# Editing an antibody Fv against a methionine–tRNA ligase

The target, methionine–tRNA ligase from Candidatus Roizmanbacteria (possibly a single domain): MDKNTIGFKDFEKLDLRIGEVKDATPVEGSRKLMMLTVDFGTYREPATILAGILEIYNKEDVVGKKFIFVANLEPKEMAGALSNGMMLAADVENEPFLLEVPQKLANGSQVC

The starting antibody Fv: VH: QVQLQESGPGLVAPSQSLSITCTVSGFSVTDHIMNWVRQPPGKGLEWLGMIGRKRYTFYNSALKSRLSISKDNSKSQVFLKMNSLHTDDTARYYCARFKKSSIEYWGQGTTVTVSS VL: DIVLTQSPASLSASVGETVTITCRASGNLDKDLAWYQQKQGKSPQLLVYYADKLADGVPSRFSGSGSGTQYSLKINSLQPDDFGSYYCQHFLGEGTFGGGTKLEIK

Backbone model:
């Protein structure tokens, strides 16, 4: 699927940040959704973010690790829980692959 | 070459438990999402549940109180257990490998008859 | 969970004819729909995934289409080996199957 070309101003609308997963639990009644508690350091309060990774990953794969998040999405209800962001992952044939970032990066660091 | 082979009890009495083993070759159970599906005689396909790569399980909501799916990565085996059998549980039971939001490989299936 | 309704439940057709089977969903699938063929006495086999992508080794006379809540499987120029049952399925929640369509020789 082709997406339209965008300008840099459109890209700048995304607030991309390093976040550390502090806790992760399955969303009840969901085949895919894991509820993440994400720490952004002093940048903002921790956020609850839902990610469709349960078929592939467990809590031990993500807790204590750092990833890139979109921190400024509208809250979205998914399977009866509210998501306040999005974890970036590679999507290969509808299967997520996590993109872990180095531990030395500070929580809340800007990504561009 | 991908192969999936189910092995089950054949005939089981009502109220007892069913255990089926799926033995796979040609791929690693460690790396794949596995599903169970059944088909009563002359009827359609019914999804039973799945086990994820890291053992997260999710089941058909109508049956989940009676189902348990597990796996042994080192033996290349996936297991289905169903408790409190009824005659309506008579079916051919399939294990299956999931990818691309679909079941890409099916086992041959094993028939289980629940009868007094 | 999203319910799938297949139609027709059965149909008869002759070799060489073209047939279309439909699958309707109670909610938007966003092309997350697969089609399977099950020949008499055999295991199901994947024909189509993501609504319109042919699985490896499936003849091009099979095609899938649709979006939203309406999906179709088309079989051009039926061959003797195409008779059997056809199922749609999605995985947006539970792995829900349609009720099936039996394709019989006329």
């Amino acid at each position: 699927m082709d997406k339209n070309t965008i300008g840099f101003k459109d890209f700048e609308k995304l607030d991309l940040r390093i976040g550390e997963v502090k806790d992760a639990t399955p969303v009840e009644g969901s085949r895919k959704l894991m509820m993440l508690t994400v720490d952004f350091g002093t940048y903002r309060e921790p956020a609850t973010i839902l990610a469709g990774i349960l078929e592939i990953y467990n809590k031990e794969d993500v807790v204590g690790k750092k990833f890139i998040f979109v921190a400024n999405l509208e809250p979205k209800e998914m399977a009866g829980a509210l998501s306040n962001g999005m974890m970036l992952a590679a999507d290969v044939e509808n299967e997520p692959f996590l993109l872990e970032v180095p531990q030395k990066l500070a929580n809340g660091s800007q990504v561009c | 070459q991908v192969q999936l082979q189910e092995s089950g009890p054949g005939l089981v009495a009502p109220s007892q438990s069913l255990s089926i083993t799926c033995t796979v070759s040609g791929f690693s159970v460690t790396d794949h999402i596995m599903n169970w599906v059944r088909q009563p005689p002359g009827k359609g396909l019914e999804w039973l549940g799945m086990i994820g790569r890291k053992r997260y399980t999710f089941y058909n909501s109508a049956l989940k109180s009676r189902l348990s799916i597990s796996k042994d990565n080192s033996k290349s085996q996936v297991f289905l257990k169903m408790n409190s059998l009824h005659t309506d549980d008579t079916a051919r039971y399939y294990c299956a490998r999931f990818k691309k939001s679909s079941i890409e490989y099916w086992g041959q299936g094993t028939t289980v008859t629940v009868s007094s | 969970d999203i319910v799938l309704t297949q139609s027709p439940a059965s149909l008869s057709a002759s070799v060489g004819e073209t047939v279309t089977i439909t699958c309707r969903a109670s909610g938007n699938l966003d092309k997350d729909l697969a089609w399977y063929q099950q020949k008499q006495g055999k295991s199901p086999q994947l024909l189509v995934y993501y609504a319109d992508k042919l699985a490896d080794g499936v003849p091009s006379r099979f095609s899938g289409s649709g979006s939203g809540t309406q999906y179709s499987l088309k079989i051009n120029s039926l061959q003797p080996d195409d008779f059997g049952s056809y199922y749609c399925q999605h995985f947006l929640g539970e792995g829900t199957f349609g009720g099936g369509t039996k394709l019989e020789i006329k």

The site was mostly loops: the target's G29–R31, L54–N58 and E93–N94, with P26, D61, E95 and F97 alongside. H: and L: mark the antibody's heavy and light chains, each numbered sequentially, and target residues have no prefix.

All structures and shifts in binding here were computed, not measured. Each variant was compared with the parent sequence, meaning the best design up to that point.

## L:G93Y

With L:G93Y, predicted affinity was about the same, and the change was not kept. The glycine, in CDR-L3, had hydrogen-bonded to R31 through its backbone, and tyrosine did likewise. The added ring found no partner on the target, which may explain why it made so little difference.

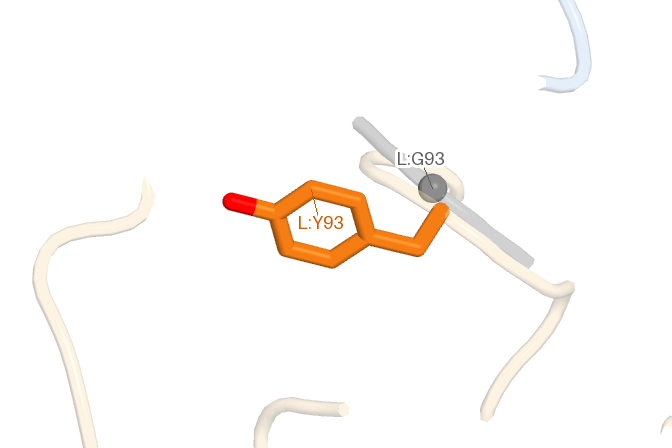
L:G93Y, with no target residue close enough to draw; close-ups show the old side chain in gray, the new one in orange and target residues in blue. These views use one predicted model apiece and draw its polar contacts as dashes; some don't hold up in repeat predictions, and the text doesn't count them.

## L:Y50F

The L:Y50F variant ranked higher and became the parent sequence. In CDR-L2, the tyrosine had rested against N94 and hydrogen-bonded to the backbone of E93. Phenylalanine, which lacks the hydroxyl, gave up that bond and lay against both residues. A hydroxyl must shed water to enter an interface, and this one's bond may not have repaid the cost.

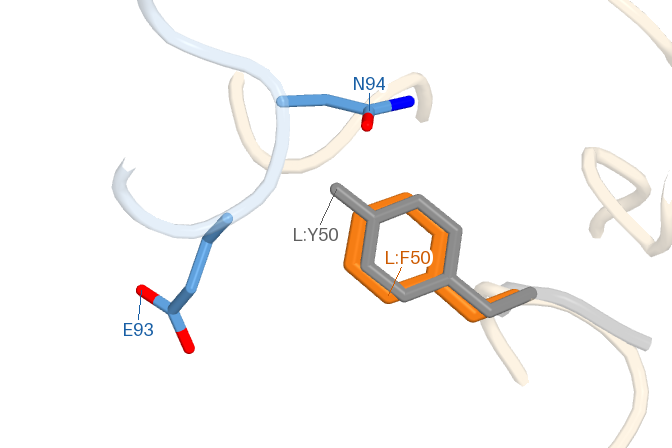
L:Y50F beside the target's E93 and N94.

## H:R53W

H:R53W was predicted to strengthen binding and was carried forward. This CDR-H2 arginine had touched I56 and shared a backbone-to-backbone hydrogen bond with E55. Tryptophan kept both and also reached F97, while H:I33 lost touch with I56 and L:F50 with E93. The target's I56 and F97 offer a hydrophobic patch, which a broad aromatic ring probably covers better than a flexible, charged chain.

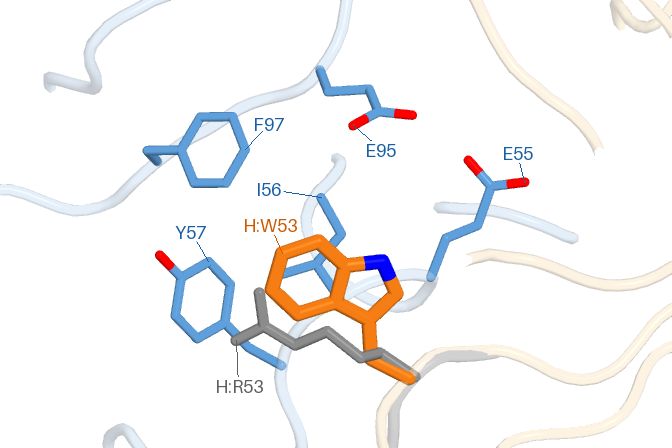
H:R53W with the target's E55, I56, Y57, E95 and F97.

## H:Y56F

Predicted affinity was far lower with H:Y56F, so the tyrosine stayed. Its CDR-H2 ring had nestled against P26, R31 and L54, and it had hydrogen-bonded to the backbone of S30. With phenylalanine, the antibody could no longer be placed reliably on the target. Only the hydroxyl had been removed, which suggests that its bond helped anchor the loop. The same chemical change had helped at L:50, so a hydroxyl's worth depended on its setting.

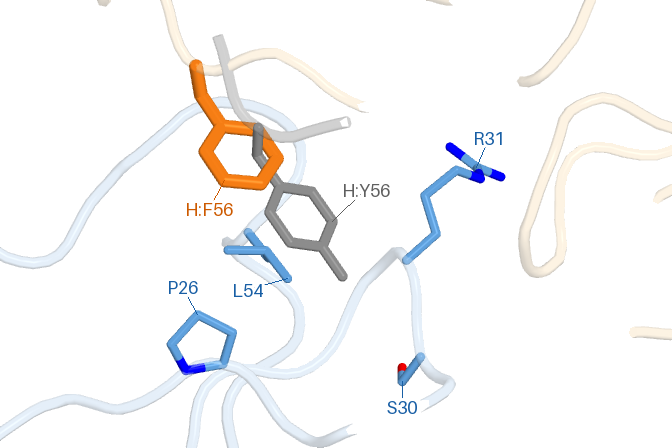
H:Y56F among the target's P26, S30, R31 and L54.

## L:G93D

L:G93D ranked far lower and was dropped. Glycine's backbone bond to R31 gave way to an uncertain binding arrangement, even though an acid near an arginine might look attractive. The contacts did not explain why aspartate fared so much worse than tyrosine, though tyrosine had been tested in an earlier parent sequence.

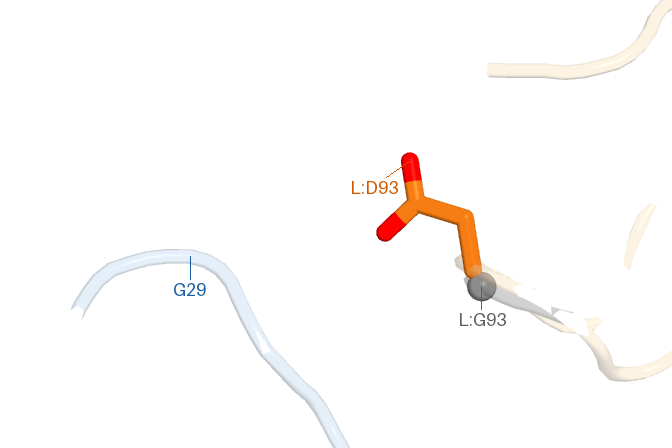
L:G93D near the target's G29, with the variant laid onto the earlier design's pose.

## H:I33Y and H:F58L

Together, H:I33Y and H:F58L were predicted to weaken binding sharply and were discarded. H:I33 in CDR-H1 had leaned on E55, and H:F58 in CDR-H2 had covered G29, S30 and R31. The variant yielded no trustworthy complex. Tyrosine may have crowded E55, or leucine may have been a poor substitute for a flat ring on that loop, but the pair left the cause open.

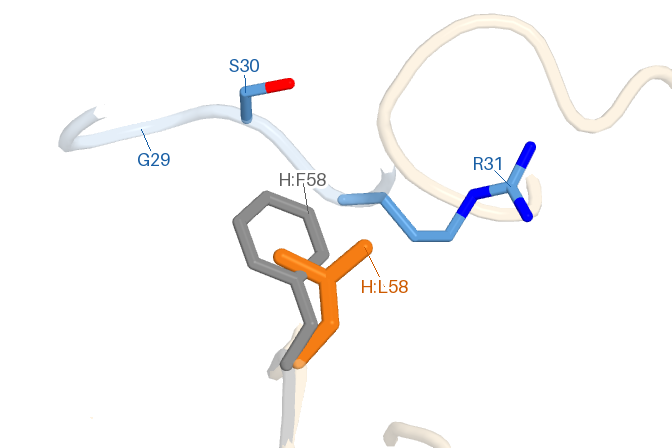
H:F58L by the target's G29, S30 and R31, overlaid on the earlier design's pose.

## H:Y56Q and H:S101Y

The variant combining H:Y56Q and H:S101Y ranked much lower, leaving the parent sequence in place. Glutamine can form hydrogen bonds but has no ring to set against P26, R31 and L54. In CDR-H3, a bulky tyrosine replaced the small serine that had hydrogen-bonded to N94. The resulting pose was too doubtful to interpret, and either change could have been responsible.

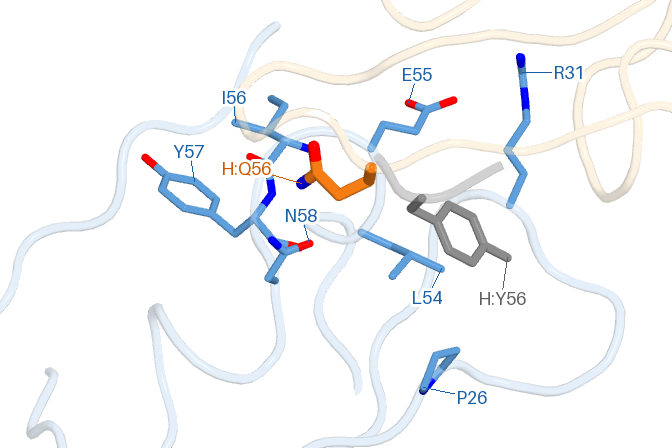
H:Y56Q with the target's P26, R31 and L54 through N58.

## L:G93Q

L:G93Q gave a far lower predicted affinity and was set aside. Where glycine had bonded to R31, no dependable contacts could be assigned to glutamine. It is uncharged, and tyrosine had been tolerated earlier, so neither charge nor size alone accounted for the results here.

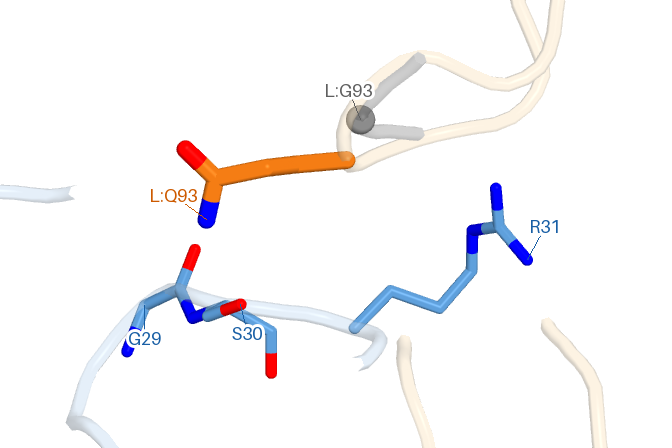
L:G93Q near the target's G29, S30 and R31, superimposed on the earlier design's pose.

## H:F58H and H:S101H

Two histidines, H:F58H and H:S101H, were predicted to weaken binding greatly, and neither was kept. The first put a smaller, more polar ring where phenylalanine had covered G29–R31. The second put a ring in place of the serine bonded to N94. No convincing pose emerged, and the two effects could not be separated.

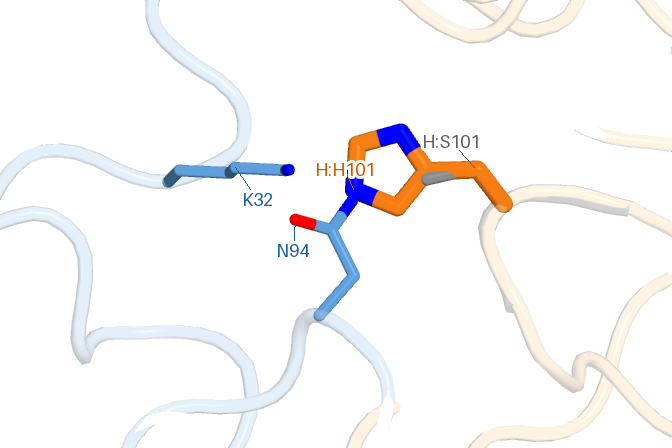
H:S101H near the target's K32 and N94, placed on the earlier design's pose.

## H:I33L and L:F91L

The parent sequence also stayed after H:I33L with L:F91L, which ranked far lower. H:I33 had touched E55, while L:F91 in CDR-L3 had lain against R31 and bonded to it through the backbone. Both changes preserved hydrophobic character, yet the complex became uncertain. Altered shape at either position might have been enough.

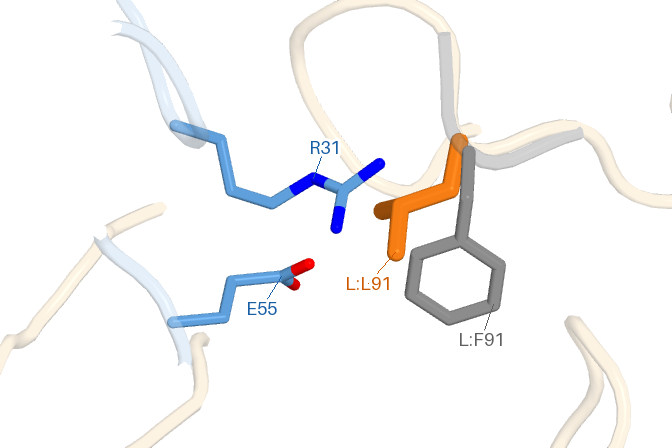
L:F91L with the target's R31 and E55, laid onto the earlier design's pose.

## L:G95L

Predicted affinity fell steeply with L:G95L, and glycine was retained. It had made no lasting contact with the target, so lost contacts could not explain why the variant lacked a reliable pose. Glycine allows backbone angles that leucine disfavors, and CDR-L3 may have needed that freedom.

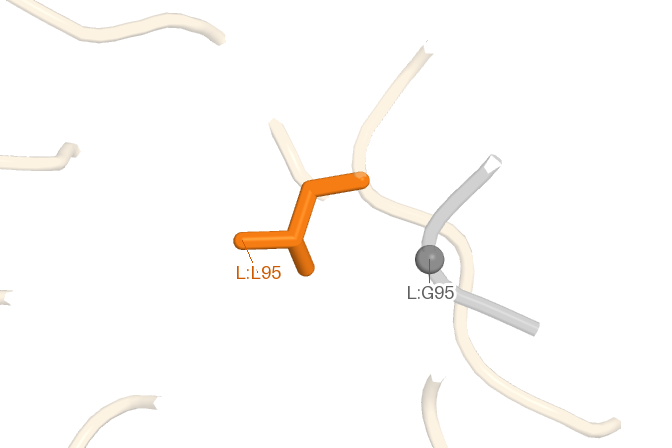
L:G95L, with no target residue near enough to be drawn.

## L:F50Y and L:L92R

Pairing L:F50Y with L:L92R ranked much lower, and both were dropped. The first restored the hydroxyl beside N94, undoing an earlier gain. The second put a positive charge where leucine had only grazed R31. The pose became unreliable, and repulsion between the arginines was a plausible but untested cause.

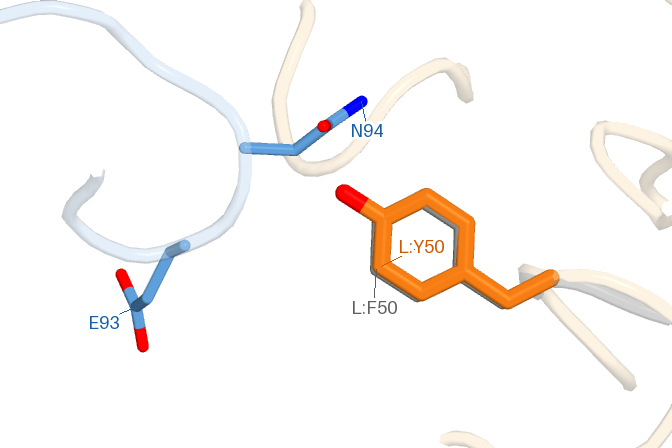
L:F50Y beside the target's E93 and N94, overlaid on the earlier design's pose.

## H:F58Y and L:F50W

H:F58Y with L:F50W was predicted to weaken binding severely and went no further. One added a hydroxyl to the ring covering G29–R31, and the other enlarged the ring against N94. The antibody had no well-defined placement afterward. Staying aromatic was not sufficient, perhaps because one of the two spots had no spare room.

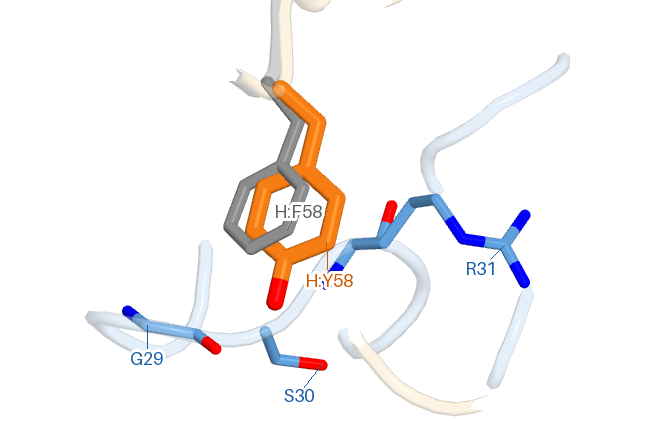
H:F58Y by the target's G29, S30 and R31, superimposed on the earlier design's pose.

## L:F91S and L:G93Q

With L:F91S and L:G93Q together, predicted affinity was higher, and this variant became the parent sequence. Serine only brushed R31, giving up phenylalanine's packing and backbone bond. Glutamine kept position 93's backbone bond to R31 and added a bond to that residue's own backbone. Elsewhere, L:F50 regained contact with E93 and H:M50 lost contact with R31.

Glutamine alone had ranked far lower in the same parent sequence, so its effect depended on position 91. Removing the ring may have let the loop settle where glutamine could reach the target. Serine was never tested alone, so glutamine's share of the gain remained unknown.

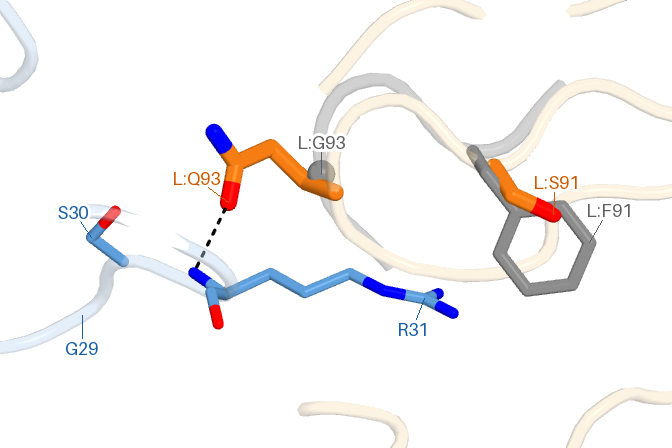
L:F91S and L:G93Q with the target's G29, S30 and R31.

## H:G52Y

H:G52Y ranked far lower and was not adopted. This CDR-H2 glycine had just skimmed E55, whereas tyrosine pressed against R31, L54 and E55 and bonded to the backbone of R31. H:W53 also gained packing with E55, and H:F98 and H:S101 reached R31.

However, H:M50 lost E55, and H:Y56 lost both its contact with R31 and its bond to S30. The new ring apparently disturbed its neighbors, breaking the same bond that H:Y56F had removed. New contacts did not make up for that.

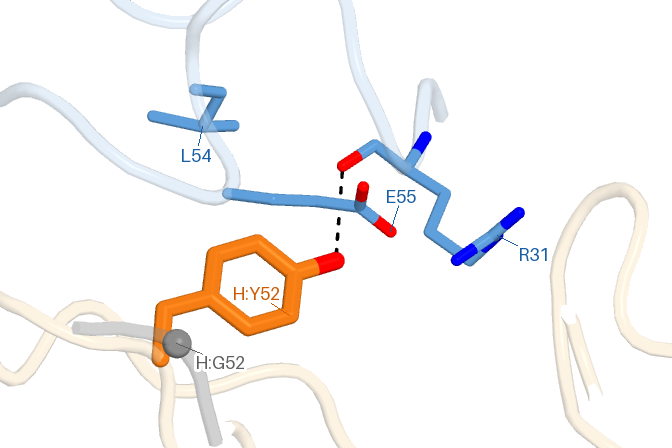
H:G52Y against the target's R31, L54 and E55.

## The final design

The best design carried H:R53W, L:Y50F, L:F91S and L:G93Q. It ranked far higher than the start, and its interface was predicted with confidence.

Its sequence: VH: QVQLQESGPGLVAPSQSLSITCTVSGFSVTDHIMNWVRQPPGKGLEWLGMIGWKRYTFYNSALKSRLSISKDNSKSQVFLKMNSLHTDDTARYYCARFKKSSIEYWGQGTTVTVSS VL: DIVLTQSPASLSASVGETVTITCRASGNLDKDLAWYQQKQGKSPQLLVYFADKLADGVPSRFSGSGSGTQYSLKINSLQPDDFGSYYCQHSLQEGTFGGGTKLEIK

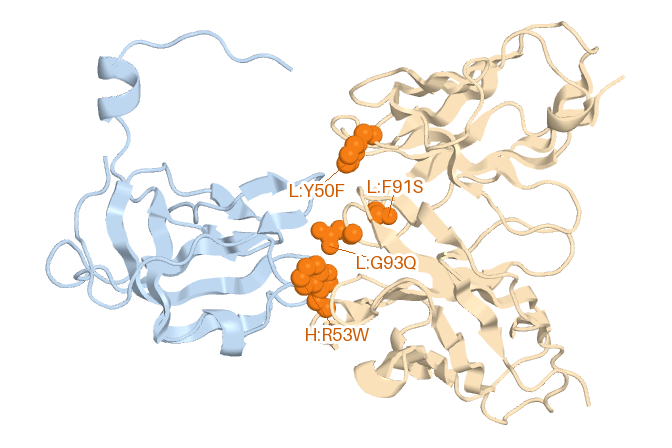
The whole final complex, with the target pale blue, the antibody pale orange and side chains that differ from the start as orange spheres.

## What this target wants

The predictions favored an aromatic CDR-H2: tryptophan at H:53 over I56 and F97, and tyrosine at H:56 with its bond to S30 intact. H:F58 on G29–R31 and H:I33 against E55 also seemed worth keeping, although they were only changed in pairs. In the light chain, phenylalanine was favored at L:50 against E93 and N94, and glutamine at L:93 by R31 when accompanied by serine at L:91.

Polar contacts completed the modelled interface. H:K54, H:K99 and H:K100 formed salt bridges with D61, E95 and E93 respectively, though none of these lysines was varied, and the small H:S101 bonded to N94.

The predictions argued against bulk at the glycines H:52 and L:95, against aspartate or glutamine at L:93 while L:F91 remained, and against anything that cost H:Y56 its hold on S30.